# Antibody Fv variants against Streptococcus 30S ribosomal protein S16

Target, 30S ribosomal protein S16 from Streptococcus: MIKLKYLDSYKIERSLAFDNFDEFLLALSGCLTIPDNLKVVSLTYNGKEIPYDGVIGDLYRGMSGLDLAPYQD

Starting heavy chain (HC) and light chain (LC), each numbered sequentially: VH: EVQLVESGGGLVQPGRSLRLSCTTSGFNFSDGRMSWFRQAPGKGLEWVGFILTKASGGTAEYAAFVKGRFTISRDDSRSIAYLQMTSLKPEDTAVYYCSRLDTDDGIEDYWGQGTLVTVSS VL: DILMTQTPLSLSVTPGQPASISCKSSQSLLSDEGYTLLYWYLQKPGQSPQLLIYEASNRLSGVPERFSGSGSGTDFTLKIRRVEAEDVGVYYCMQTIDLPETFGQGTKVEIK

All structures and outcomes were computed, not measured, with each effect judged by comparing predicted interfaces.

## LC Y35E

Swapping Y to E at LC position 35 was predicted to be harmless. The tyrosine had rested against target R14, whereas the glutamate found no lasting partner despite its complementary charge. That packing therefore seemed dispensable. The starting design remained the running best.

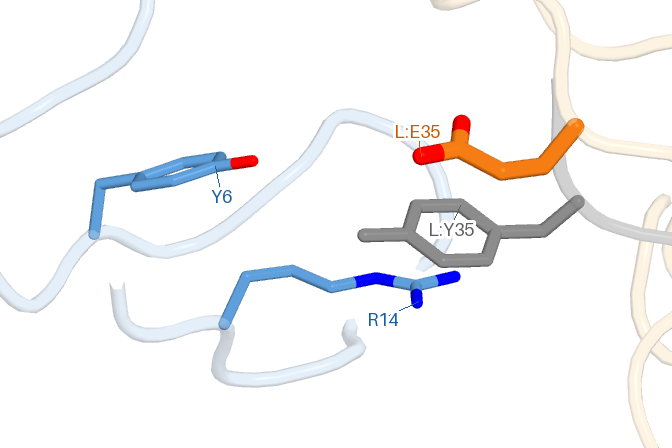
LC Y35E near target Y6 and R14, with the old side chain in gray, the new one in orange and target residues in blue. In every panel, a dashed line is a polar contact in that particular model; the text counts only contacts that most of the models share.

## LC E33I and L37R

This mutant combined E to I at LC position 33 with L to R at LC position 37, and was expected to reduce affinity sharply. LC E33 had touched target P35 near the like-charged D8, while LC L37 had packed against target Y10. The mutant could not be placed reliably, leaving the responsible swap unknown, and both were dropped.

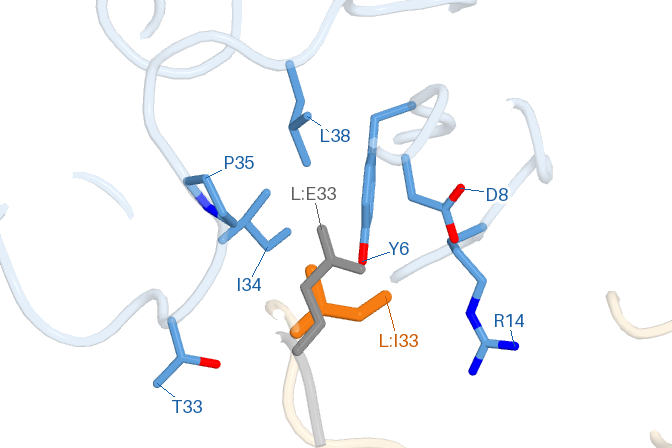
LC E33I with target D8, P35, L38 and nearby residues.

## HC R33G and T103I

Changing R to G at HC position 33 and T to I at HC position 103 was predicted to be very harmful. The original residues had hydrogen-bonded to the target backbone at K11 and E13, respectively. Neither replacement had a side chain capable of that, which may explain why no dependable binding geometry emerged. The pair was discarded.

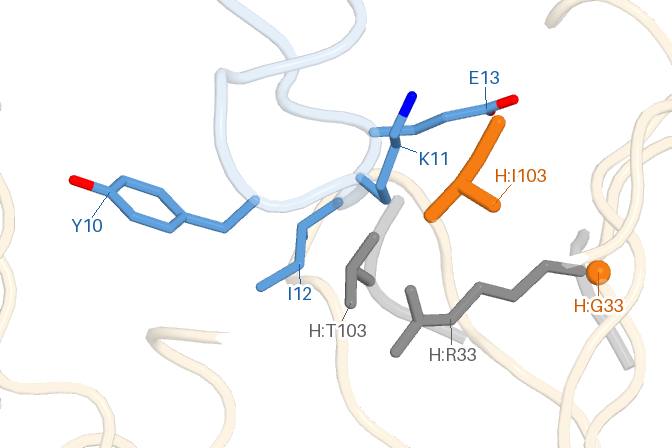
HC R33G and T103I, laid onto the earlier design's pose, beside target Y10 through E13.

## HC L52S and LC E33D

A large loss of affinity was expected from L to S at HC position 52 together with E to D at LC position 33. HC L52 had packed against target K11, and serine offered less nonpolar surface, while aspartate kept the negative charge that had sat near target D8. With the mutant's placement uncertain, these remained only possible causes. Neither swap was kept.

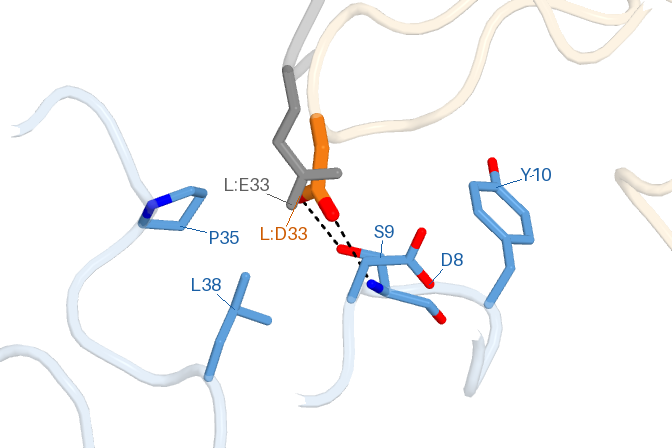
LC E33D with target D8, S9, Y10, P35 and L38.

## HC D104W and LC S31F

The mutant with D to W at HC position 104 and S to F at LC position 31 was predicted to be strongly harmful. HC D104 had formed salt bridges with target K3 and K5 and a hydrogen bond to S15, and LC S31 had sat against target Y10. Both swaps added bulk, but no trustworthy complex was available to show which mattered. The running best was unchanged.

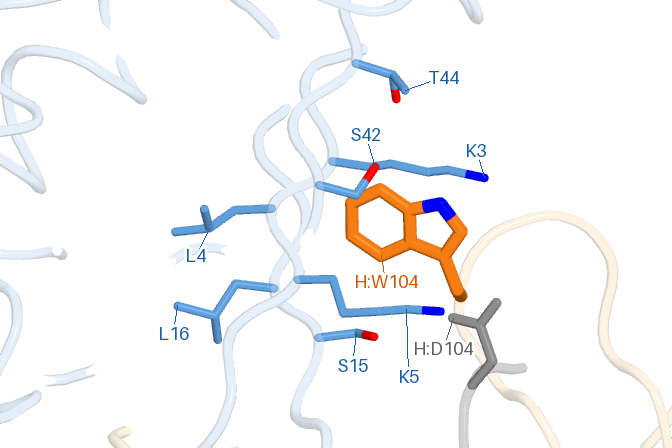
HC D104W with target K3, K5, S15 and their neighbours.

## HC R33Q

On its own, R to Q at HC position 33 was expected to reduce affinity greatly. The mutant had no well-defined placement and was rejected. Glutamine can donate hydrogen bonds, so arginine's bond to the backbone of target K11 may have depended on its reach or charge, which glycine had also lacked.

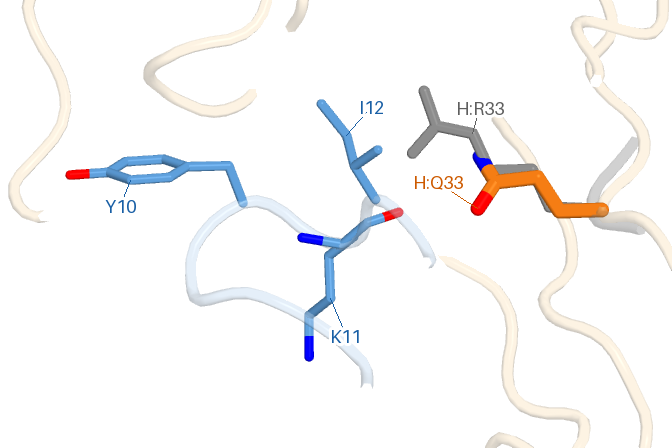
HC R33Q beside target Y10, K11 and I12.

## HC D104W and LC E33Y

Pairing D to W at HC position 104 with E to Y at LC position 33 was predicted to be helpful. HC W104 traded the aspartate's polar bonds for packing against target K5, E13 and V41. LC Y33 removed the negative charge near target D8, packed against D8, Y10, P35 and L38, and hydrogen-bonded to both the backbone and side chain of S9. A ring bearing a hydroxyl seemed well suited to this partly polar patch, although the swaps' shares were not yet separable. This mutant became the running best.

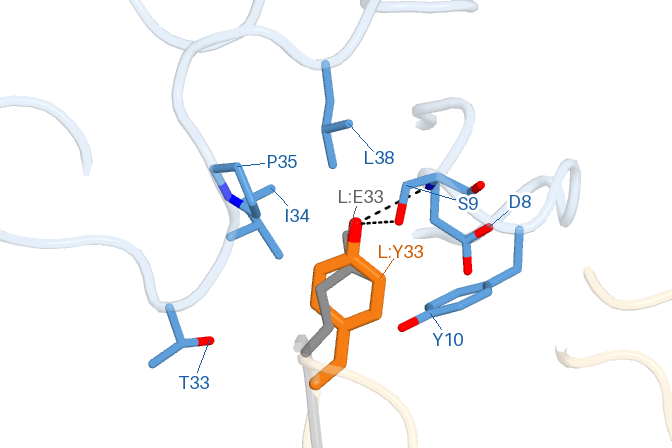
LC E33Y with target D8, S9, Y10, P35, L38 and adjacent residues.

## LC S31H

Replacing S with H at LC position 31 was predicted to be very harmful. The serine had lain against target Y10, and the mutant gave no reliable binding arrangement. Since the earlier phenylalanine mutant had behaved similarly, there was probably little room for a ring here. Serine was retained.

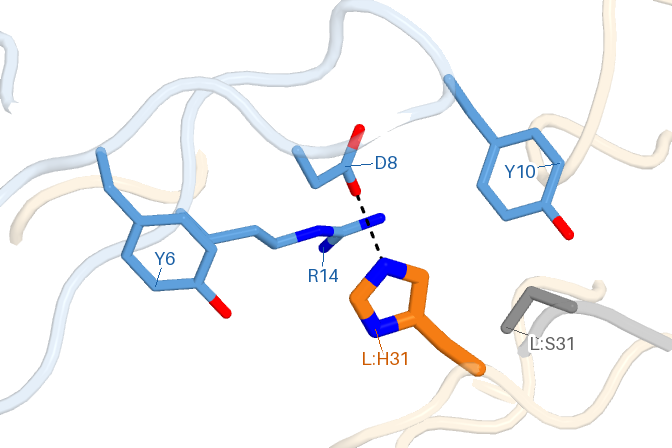
LC S31H among target Y6, D8, Y10 and R14.

## HC W104D

Reverting W to D at HC position 104 was predicted to be harmless. Packing against target K5, E13 and V41 gave way to glancing contact with K3, K5 and S15, and LC L37 lost touch with target I12. Because this mutant kept LC Y33 and performed about as well, the tyrosine was the likely source of the earlier gain. The running best kept HC W104.

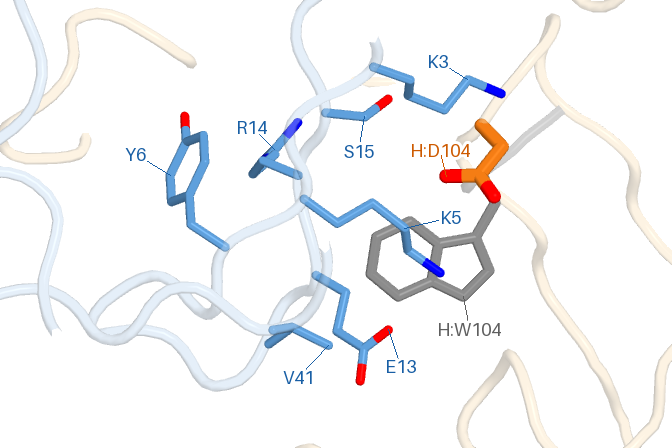
HC W104D with target K3, K5, E13, S15, V41 and neighbouring residues.

## HC F50Q

The swap of F to Q at HC position 50 was expected to reduce affinity. The ring had packed against target K11, whereas glutamine hydrogen-bonded to its backbone, and the binder shifted. HC R33 and L52 exchanged contacts with K11 for contacts with target E13, while HC T103 lost its bond to the E13 backbone. The new bonds apparently did not make up for the disrupted ones, and F50 stayed.

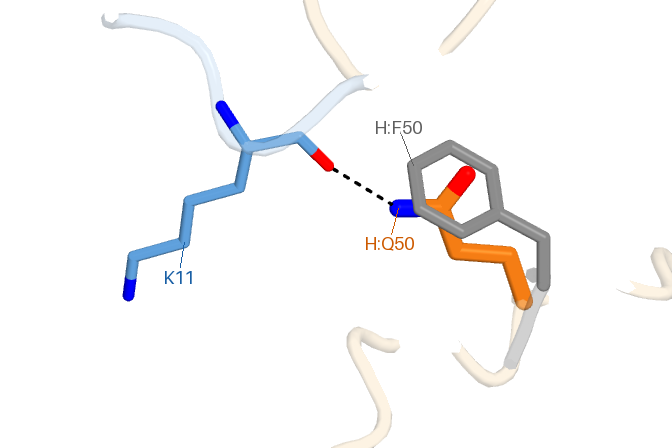
HC F50Q beside target K11, with the old binder laid onto the new pose.

## HC T53A and LC Y35I

Little change in affinity was expected from T to A at HC position 53 plus Y to I at LC position 35. HC A53 reached target E13 through its backbone, replacing threonine's side-chain bond and packing, and LC I35 only grazed target R14. Elsewhere, HC D31 gained a salt bridge to target K5, while LC Y33 lost its bonds to target S9. Gains and losses may have cancelled, and the running best stood.

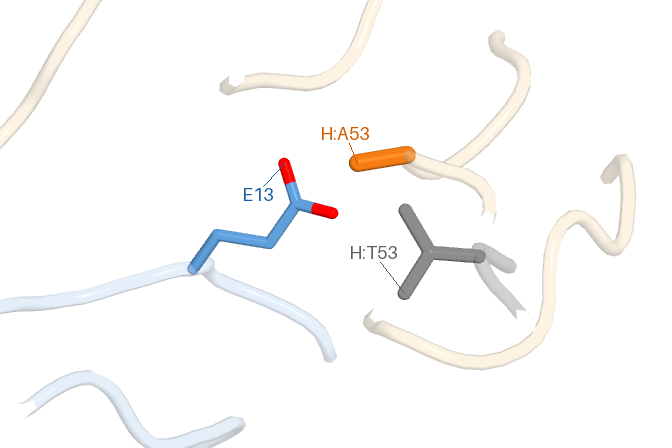
HC T53A next to target E13.

## HC D31I

Changing D to I at HC position 31 was expected to enhance affinity. The aspartate had only brushed target E13. Isoleucine packed against target S42 and hydrogen-bonded to K5 through its own backbone. HC R33 gained contacts with E13, HC T53 moved from E13 to target V41, and HC L52 left target K11. A nonpolar side chain may have let this loop settle more closely against the target's strands. The mutant took over as the running best.

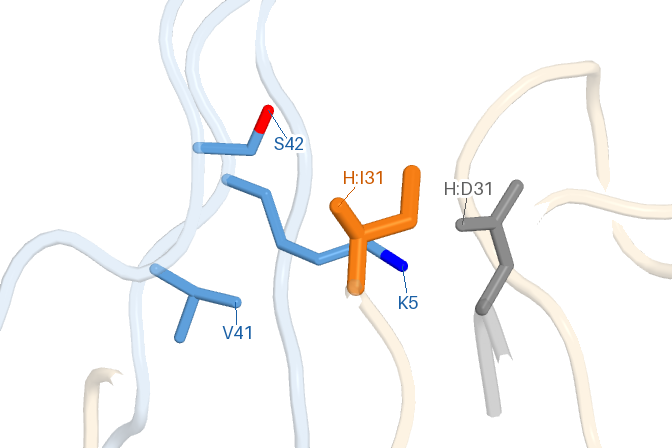
HC D31I with target K5, V41 and S42.

## HC L101Y

The L to Y swap at HC position 101 was predicted to be helpful and was carried forward. Leucine had made no consistent target contact, and tyrosine only skimmed target E13, so the contacts did not explain the gain.

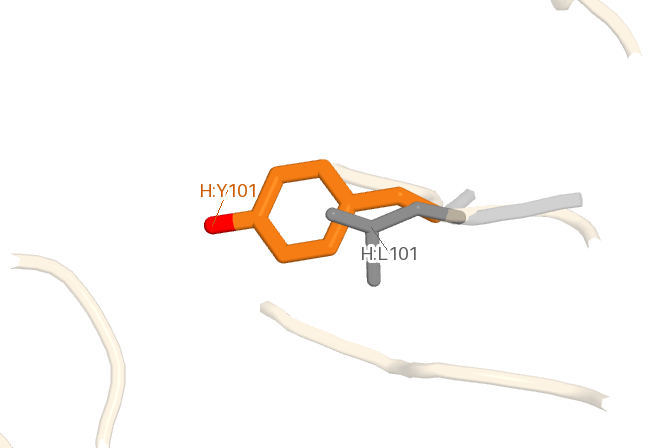
HC L101Y, with no target residue close enough to be drawn.

## HC S56A and D102E

Together, S to A at HC position 56 and D to E at HC position 102 were expected to enhance affinity. Position 56 stayed in marginal contact with target L7, K39 and V41, and position 102 kept its salt bridge to target K5. HC T103 lost a backbone hydrogen bond to target S15. Nothing here clearly accounted for the improvement or singled out either swap, and both entered the running best.

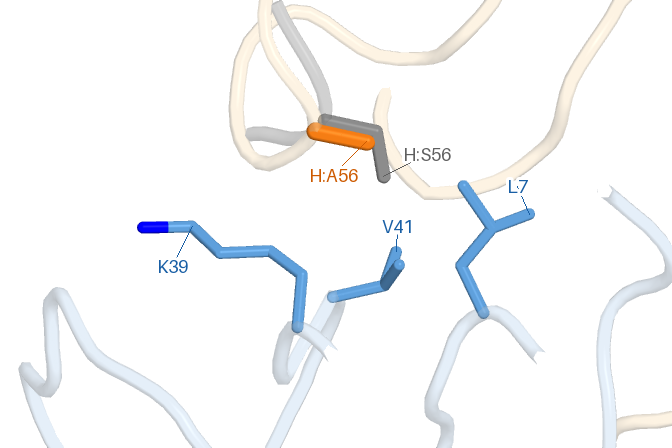
HC S56A near target L7, K39 and V41.

## HC T103I and W104D

Combining T to I at HC position 103 with W to D at HC position 104 was predicted to be highly harmful. Isoleucine replaced a hydrogen bond to target S15 with packing against K5, E13, R14 and S15. The tryptophan, which by now lay across target K3, L4, K5, S42 and T44 and bonded to K3 through its backbone, gave way to a salt bridge with K3. The reversion had been tolerated earlier, so either isoleucine was costly or tryptophan had become more important. Both swaps were dropped.

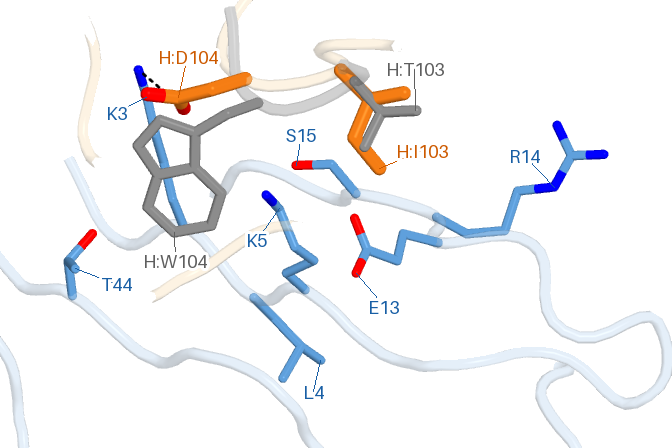
HC T103I and W104D with target K3, K5, E13, S15 and surrounding residues.

## HC W104D and LC Y33E

Affinity was expected to fall with W to D at HC position 104 and Y to E at LC position 33. HC D104 made only faint contact with target K5 and S15. LC E33 gave up the tyrosine's packing and its bonds to target S9, and again placed like charges together at target D8. The result fitted the earlier evidence for LC Y33, though either reversion could have contributed. Neither was adopted.

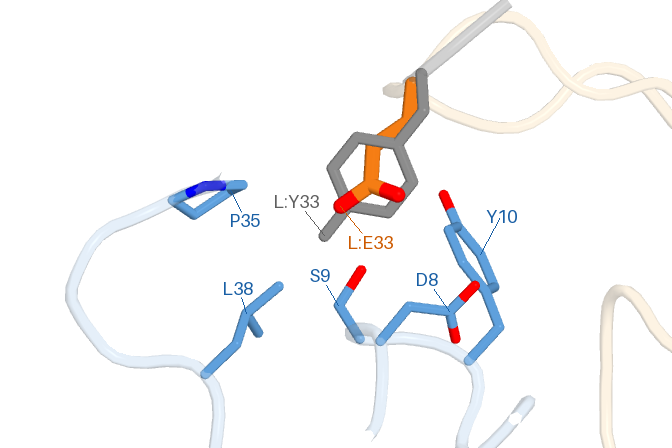
LC Y33E with target D8, S9, Y10, P35 and L38.

## LC D32W

Swapping D to W at LC position 32 was predicted to be severely harmful. The residue's backbone hydrogen bond moved from target Y10 to target T33, and its ring packed against target P35. HC I31 lost target S42, and HC R33 lost its contacts with target E13, which HC L52 and T53 picked up. The large ring seemed to have displaced the binder, so D32 was kept.

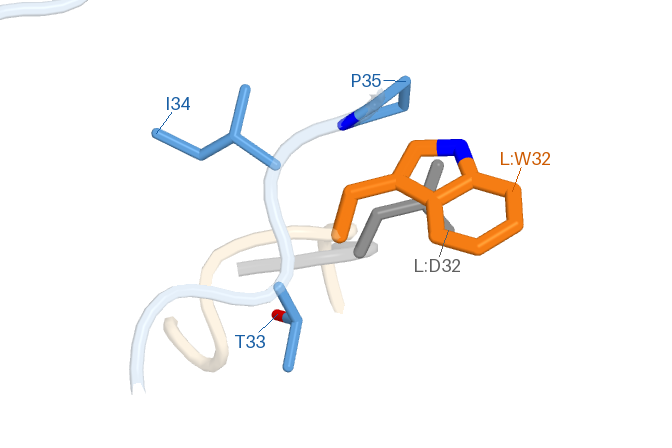
LC D32W near target T33, I34 and P35, with the old binder laid onto the new pose.

## HC G32E

With G to E at HC position 32, a steep reduction in affinity was expected. Glycine had lain lightly against target K5 and E13. Glutamate formed a salt bridge with K5 but brought its charge close to E13, and HC W104 lost its backbone bond to target K3. Repulsion and added bulk probably outweighed the new pairing, and the swap was rejected.

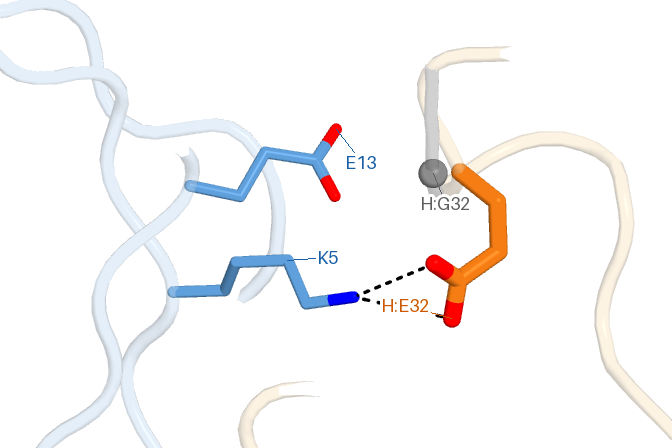
HC G32E with target K5 and E13.

## The final design

The best design carried HC D31I, S56A, L101Y, D102E and D104W, plus LC E33Y. Its interface was modelled with confidence, and it was expected to have much higher affinity than the starting design.

Final sequences: VH: EVQLVESGGGLVQPGRSLRLSCTTSGFNFSIGRMSWFRQAPGKGLEWVGFILTKAAGGTAEYAAFVKGRFTISRDDSRSIAYLQMTSLKPEDTAVYYCSRYETWDGIEDYWGQGTLVTVSS VL: DILMTQTPLSLSVTPGQPASISCKSSQSLLSDYGYTLLYWYLQKPGQSPQLLIYEASNRLSGVPERFSGSGSGTDFTLKIRRVEAEDVGVYYCMQTIDLPETFGQGTKVEIK

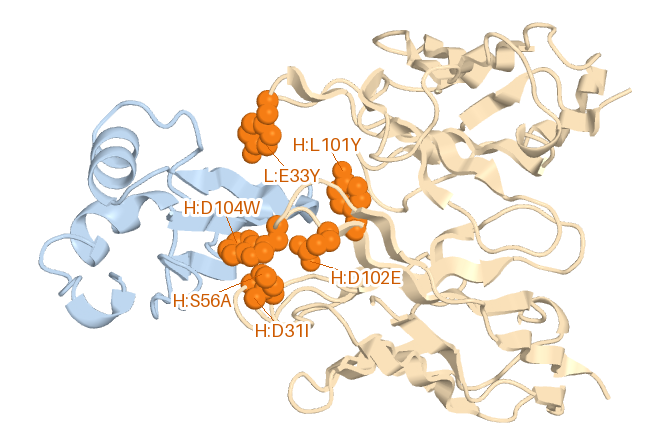
The whole final complex, with the target in pale blue, the binder in pale orange and side chains that differ from the start as orange spheres.

## What the predictions favored

At the target's D8 to Y10 loop and nearby P35, the predictions favored tyrosine at LC position 33, which offered both packing and hydrogen bonding without a negative charge. They favored keeping the smaller LC S31 and D32 beside target Y10, which LC L37 and I97 also packed against.

Around target K11 and E13, they favored the long, charged HC R33 and the aromatic HC F50. Near target K3, K5 and S42, the preferred design combined nonpolar HC I31 with salt bridges from HC E102 and D105, and HC T103 bonded to target S15. HC W104 covered a broad surface there, though its own benefit was not established, and HC Y101 helped for reasons the contacts left unclear. LC position 35 appeared tolerant.

The predictions argued against rings at LC positions 31 and 32, glutamine at HC positions 33 and 50, and glutamate in place of HC G32, where a new salt bridge came with a like-charged neighbour.